# A minibinder against a Streptomyces primase/polymerase domain protein

The target was the DNA primase/polymerase bifunctional N-terminal domain-containing protein from Streptomyces.

Target sequence: MSTEEVRTHVADWLACTLPSPEEAQSEWDTGAPAMLRVGGLFDAVCIPSDVVRAAARSNGWAVIDGFLGEVLDGPVIHDPHRWFYALVPPRTTEAWRSPFARCLGGGAWLGVPRTDRTTLETSDPYWSVPLKSAGDLCSPHAVSELIDLGHRRLVEGAR

Starting binder sequence: SREEAEMTVKQKIFAFLIQKGLYVFTEEDYQSLARVAKELVAKGLTTDADAKKAADEWAKKNYQ

All structures and changes in binding described here were computed, and none was measured.

## The first two helices

Trial 1 introduced Q11E, and predicted binding fell far behind that of the reference, meaning the best design so far, here the starting binder. In the binder's first helix, Gln11 had hydrogen-bonded to the target's Ser26 and Glu23 backbone while resting against Ser26 and Glu27. Glu11 held no steady contact. The binder shifted, its Met7 and Lys10 lost the target's Glu23, and its Phe14 moved from target Met35 to Trp109. Glutamate lacks the amide's hydrogen-bond donor, and its charge probably suited this acidic patch poorly.

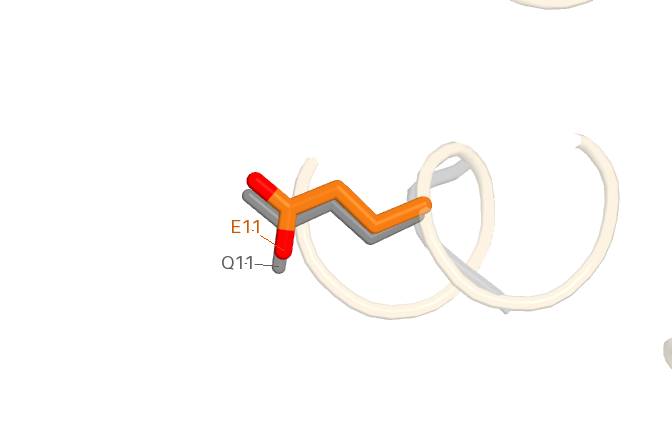
Q11E, with the old binder laid onto the new pose, the old side chain gray and the new one orange; target residues, blue in other close-ups, are too distant to be drawn. These views use one predicted model apiece and draw its polar contacts as dashes; some don't hold up in repeat predictions, and the text doesn't count them.

Trial 2 made the edit D29E, which was predicted to stabilize binding. Neither aspartate nor glutamate at this second-helix position touched the target steadily, and elsewhere the binder's Gln11 merely stopped packing against target Ser26. The contacts did not explain the gain, although glutamate's greater preference for helices may have contributed. This variant became the reference.

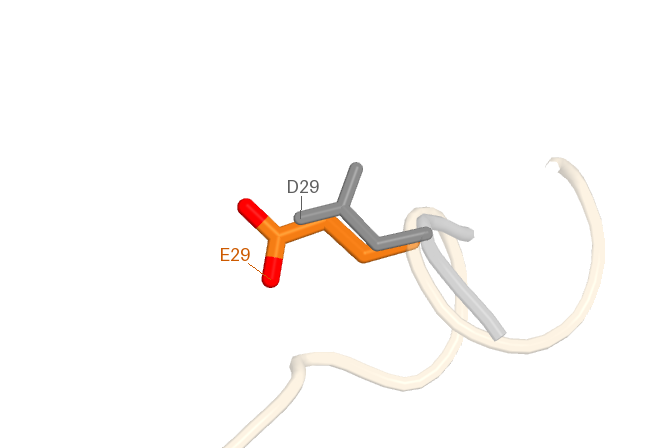
D29E, with no target residue close enough to be drawn.

## The loop, the strand and the target's Trp109

Trial 3 introduced Y23I+E27R, and much looser binding was predicted. The binder's Tyr23 had lain among the target's Ile77, Asp79, Tyr85, Leu110, Gly111 and Pro125, while the binder's Glu27 had hydrogen-bonded to target Gly107 and Trp109. The variant could not be placed reliably, and neither edit could be blamed alone. One possibility was repulsion between the new arginine and the target's Arg37, a salt-bridge partner of position 27 in the starting design.

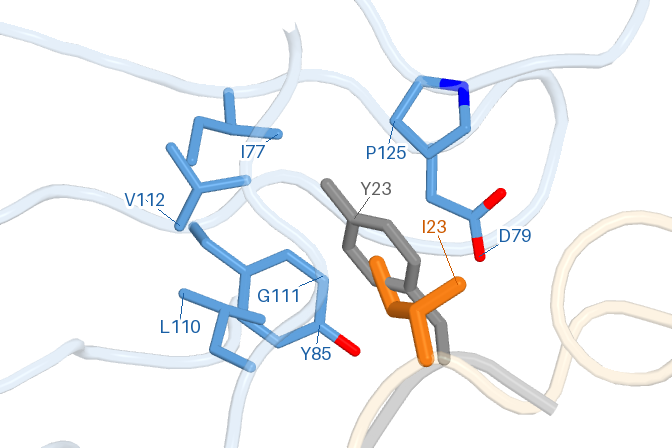
Y23I among target residues including Ile77, Asp79, Tyr85, Leu110 and Pro125.

In trial 4, following T26H+Y30I, predicted affinity decreased sharply. The binder's Thr26 had only grazed target Gly107 and Trp109, whereas its Tyr30 had packed against Trp109. No dependable model of the new complex emerged. Losing an aromatic partner for the tryptophan may have mattered, as may replacing a strand-favoring threonine with a bulkier histidine.

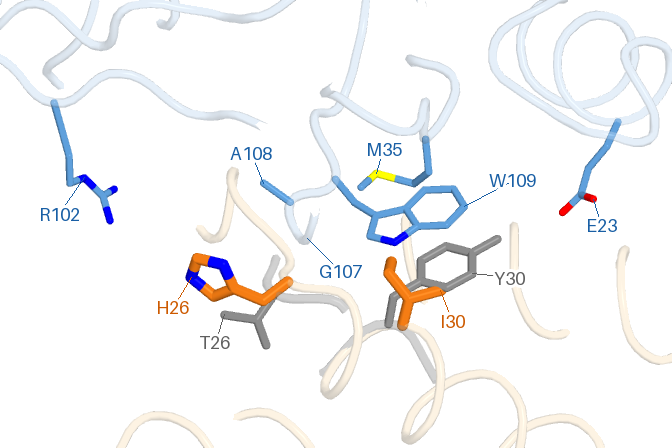
T26H+Y30I, laid onto the earlier design's pose, near target residues including Met35, Gly107 and Trp109.

## Opposite the target's acidic helix

The Q11S variant of trial 5 looked, in the prediction, like a worse binder than the reference. Ser11 still touched the target's Glu27 but made neither of glutamine's hydrogen bonds, to target Ser26 and the Glu23 backbone. Serine was probably too short to span the gap, and a new contact between binder Tyr30 and target Met35 did not compensate.

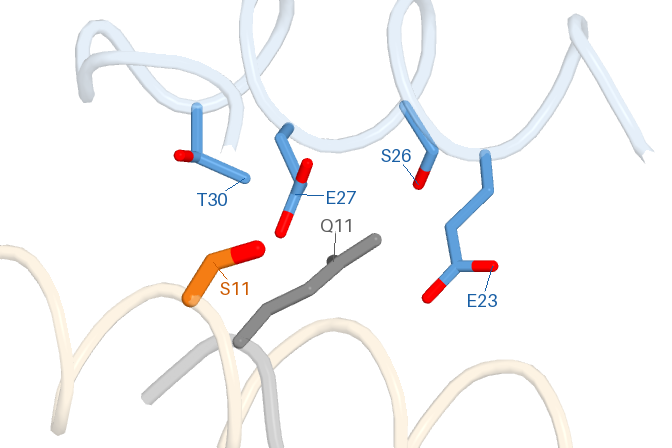
Q11S beside the target's Glu23, Ser26, Glu27 and Thr30.

For Q11K+F14I, in trial 6, computed binding deteriorated greatly. Lys11 retained the contacts with target Ser26 and Glu27 but not the bond to the Glu23 backbone, and the binder's Lys10 lost its salt bridge to Glu23. Ile14 touched target Met35, as phenylalanine had, and binder Tyr30 joined it there. Adjacent lysines may have disturbed the polar contacts, or isoleucine may have covered the methionine less well than a ring.

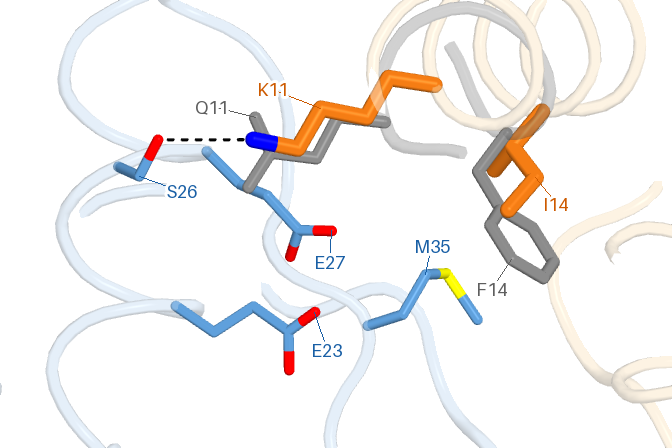
Q11K+F14I with the target's Glu23, Ser26, Glu27 and Met35.

## The loop pocket and the surface around the target's Met35

Trial 7 introduced Y23F+Y63R, and predicted binding surpassed that of the reference. Phe23 kept tyrosine's packing partners and its backbone pairing with target Gly111, but lost a further hydrogen bond to that residue. The binder's Gln11 also lost its bond to the target's Glu23 backbone. Position 63, in the third helix, had no steady target contact before or after. The hydroxyl at position 23 thus seemed dispensable, but the contacts did not reveal which edit helped. Both were carried forward.

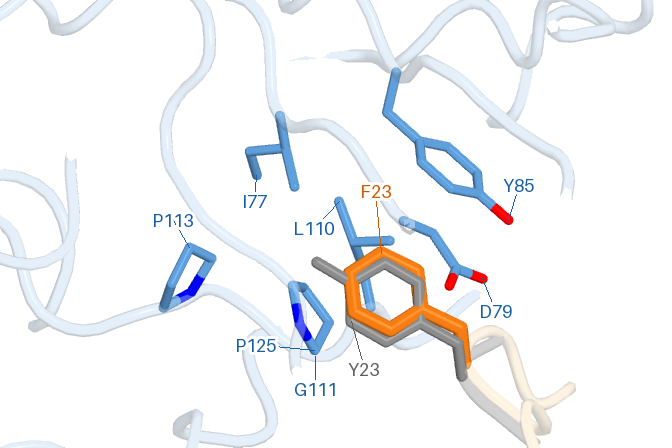
Y23F among target residues including Ile77, Asp79, Tyr85, Gly111 and Pro125.

Trial 8 combined I18A+Y30R, a pair predicted to destabilize binding severely. The binder's Ile18 had spanned target Pro33 and Pro125, whereas alanine reached only Pro33. Arg30 stayed against target Trp109 and added Met35, and binder Phe14 gained target Pro33 and Ala34. These additions apparently could not offset a smaller hydrophobic side chain, a charge beside a nonpolar surface, or both.

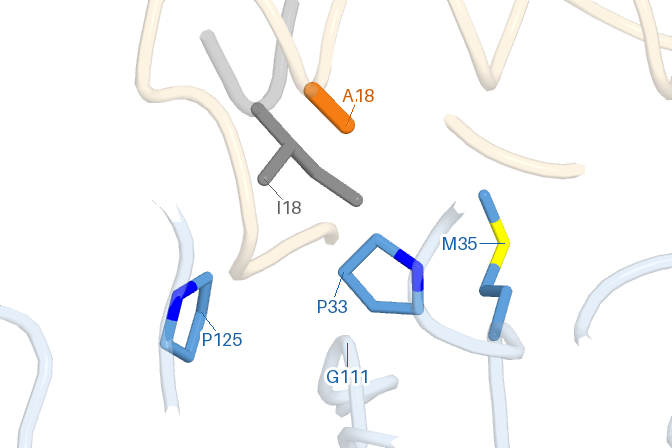
I18A with the target's Pro33, Met35, Gly111 and Pro125.

When trial 9 introduced M7R+F23W, the prediction was looser binding. Arg7 rested on the target's Glu23 as methionine had, without forming a salt bridge. Trp23 kept phenylalanine's contacts and added a hydrogen bond to target Asp79. The contacts therefore left the loss unexplained, though crowding by the larger ring or the cost of stripping water from arginine could have contributed.

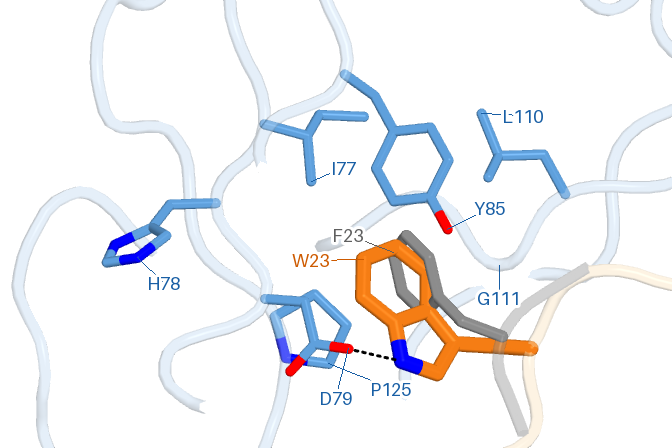
F23W among target residues including Ile77, His78, Asp79 and Tyr85.

In trial 10, after F14L+Y30S, computed affinity dropped steeply. Leu14 lost phenylalanine's contact with target Met35 and found no other, while Ser30 replaced tyrosine's packing on target Trp109 with a hydrogen bond. The binder shifted, gaining nonpolar contacts through Ile18, Phe23 and Val24 but losing the hold of Met7 and Gln11 on the target's helix. One or both of the removed rings had probably helped to set its orientation.

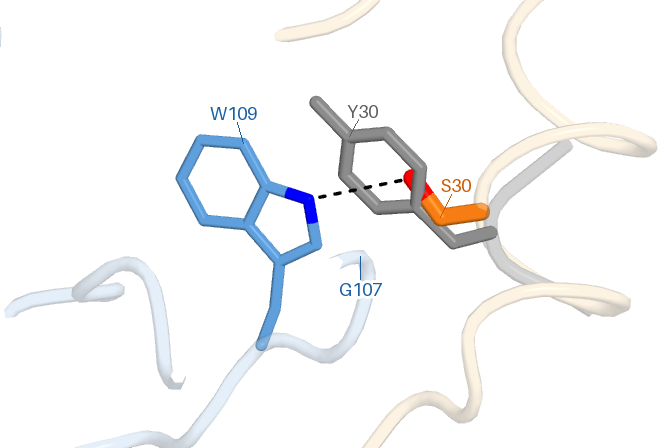
Y30S near the target's Gly107 and Trp109, with the old binder laid onto the new pose.

## Along the loop and the paired strands

The Q19G+E27D variant of trial 11 looked, by computation, neither better nor worse than the reference, which was retained. Position 19 only brushed target His81 and Asp124 as glutamine, and those residues plus Ser123 as glycine. Asp27 preserved the hydrogen bonds to target Gly107 and Trp109, lost packing on Trp109 and gained a salt bridge to Arg37. Either both edits were mild or their effects cancelled.

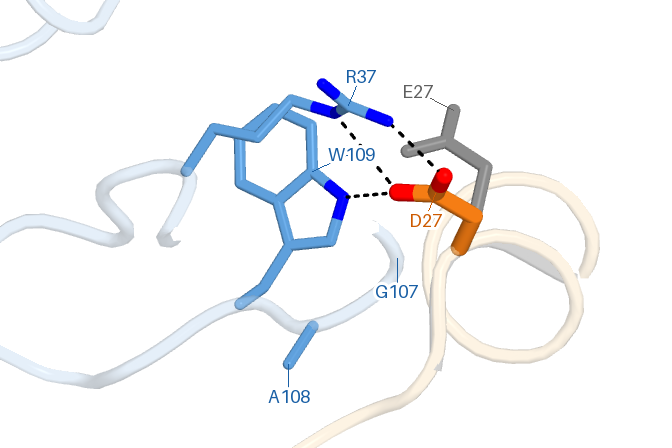
E27D with the target's Arg37, Gly107, Ala108 and Trp109.

For G21L, in trial 12, binding was predicted to deteriorate markedly. The binder's Gly21 had made only glancing contact with target Asp79 and His81. Leu21 formed a backbone hydrogen bond to target Arg82, and polar contacts with target Glu23 and Arg37 returned elsewhere. However, binder Ile18 lost target Pro125 and binder Val24 lost target Leu104. Glycine permits backbone angles that leucine resists, so it may have let the loop seat these hydrophobic neighbors.

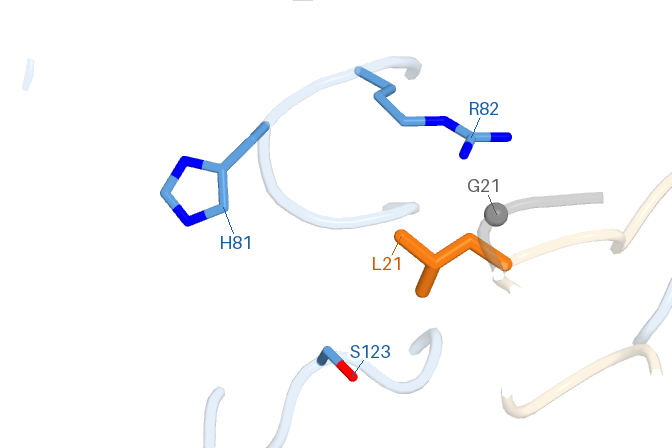
G21L beside the target's His81, Arg82 and Ser123.

Trial 13 introduced I18V+F25V, and modelled binding trailed the reference by a wide margin. Val18 still met target Pro33 and Pro125. Val25 kept the contact with target Met35 and the backbone bond to Trp109, and now also packed on Trp109. The binder's Phe14 and Glu27 gained contacts, while its Gln11 lost the bond to target Ser26. Although they kept their partners, the smaller side chains may have filled the interface less completely.

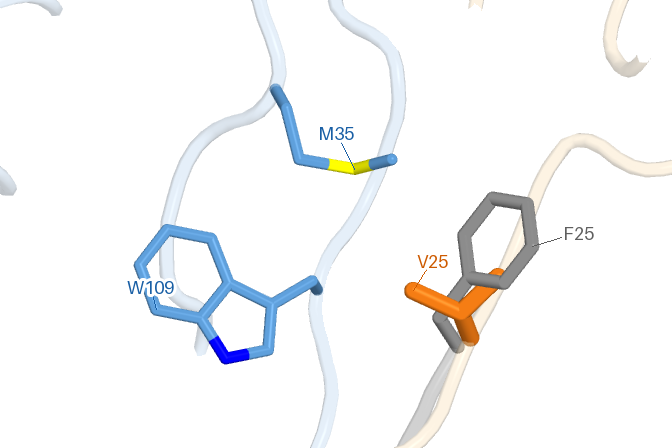
F25V with the target's Met35 and Trp109.

Trial 14 made the single edit F25Y, which was computed to destabilize binding. Like phenylalanine, Tyr25 lay against target Met35 and paired with the backbone of Trp109. The unchanged contacts offered no explanation, but a hydroxyl may have been costly in these nonpolar surroundings.

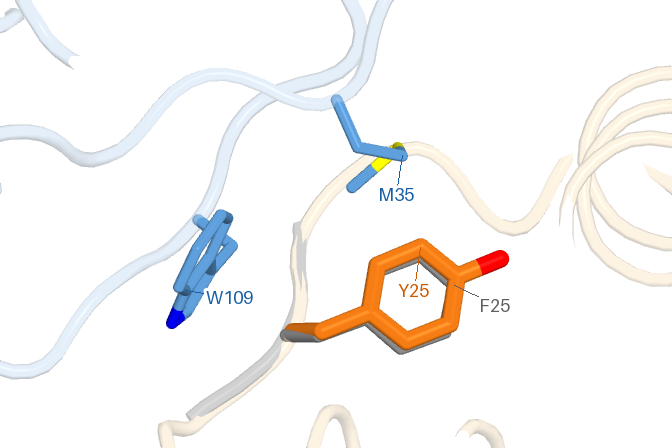
F25Y with the target's Met35 and Trp109.

With F23V+E27D, in trial 15, tighter binding was predicted. Val23 gave up target Ile77, Tyr85 and Leu110 but kept Asp79, Gly111 and Pro125, including the backbone bond to Gly111. Asp27 retained the hydrogen bonds to target Gly107 and Trp109 without packing on the latter, and binder Gln19 gained a backbone hydrogen bond to target Ser123. The loop may have settled more favorably around a smaller residue, although neither edit was tested alone. Both entered the reference.

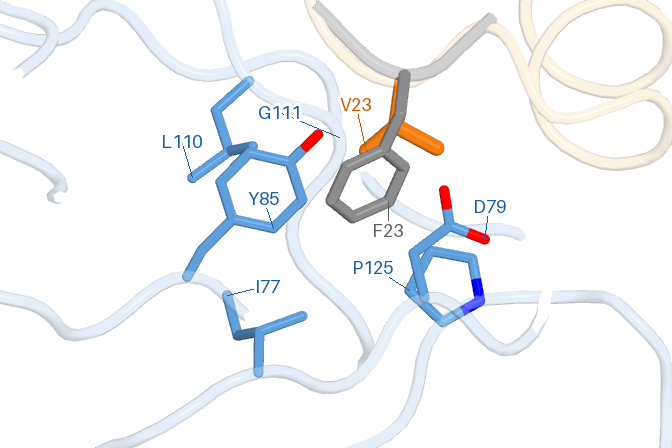
F23V with the target's Ile77, Asp79, Tyr85, Leu110, Gly111 and Pro125.

In trial 16, following I18M+Y30S, predicted affinity decreased greatly. Met18 kept target Pro33 and Met35 but lost Pro125, and Ser30 still touched target Trp109, though with a far smaller side chain. The binder's Lys10 lost its salt bridge to target Glu23, and its Gln19 lost backbone bonds to target His81 and Ser123. Isoleucine's branched shape, tyrosine's ring or both had probably helped to keep these contacts aligned.

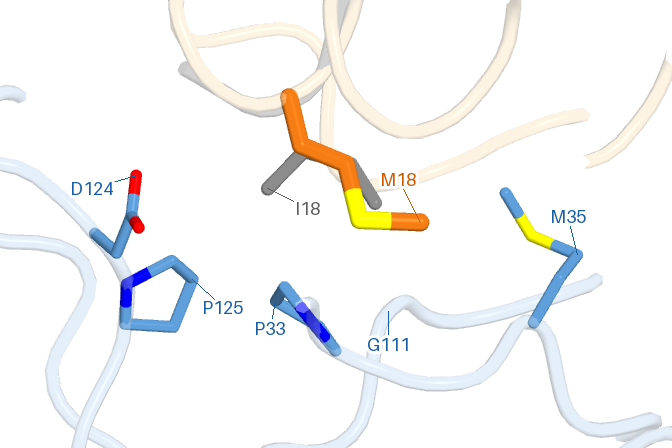
I18M with the target's Pro33, Met35, Gly111, Asp124 and Pro125.

## The interface as a whole

The best design came from trial 15. It differed from the start by Y23V+E27D+D29E+Y63R and was predicted to bind far better, with a confidently modelled interface.

Final binder sequence: SREEAEMTVKQKIFAFLIQKGLVVFTDEEYQSLARVAKELVAKGLTTDADAKKAADEWAKKNRQ

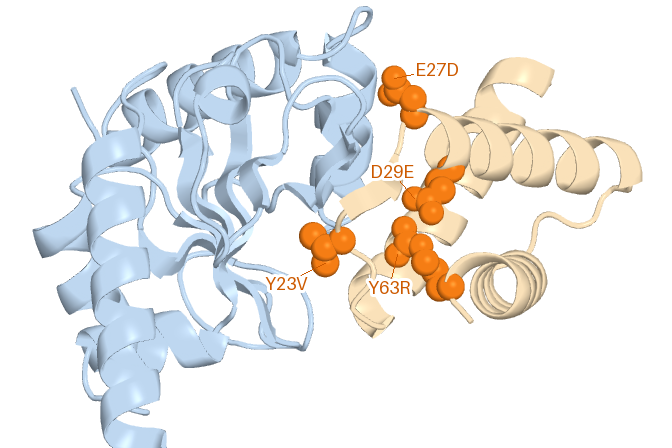
The final complex, with the target pale blue, the binder pale orange and the side chains that differ from the start as orange spheres.

The predictions favored a hydrophobic center, with binder Phe14 and Phe25 on target Met35, Ile18 reaching target Pro33 and Pro125, Val24 on target Tyr85 and Leu104, and Tyr30 on target Trp109. Every variant that altered position 14, 18, 25 or 30 fared worse, although only F25Y was tested alone. Backbone bonds from binder positions 23, 25 and 27 to target Gly111, Trp109 and Gly107 aligned this region. Position 23 needed no ring, since valine served alongside Asp27, and either acidic residue was acceptable at 27.

Opposite the target's acidic helix, the favored designs kept Gln11 for hydrogen bonding and Lys10 for the salt bridge to target Glu23. The predictions argued against an acidic or short side chain at binder position 11, leucine in place of Gly21, a hydroxyl on Phe25 and, less certainly, tryptophan at 23 or arginine at 27. Preserving the fit of the hydrophobic center appeared to matter more than adding contacts.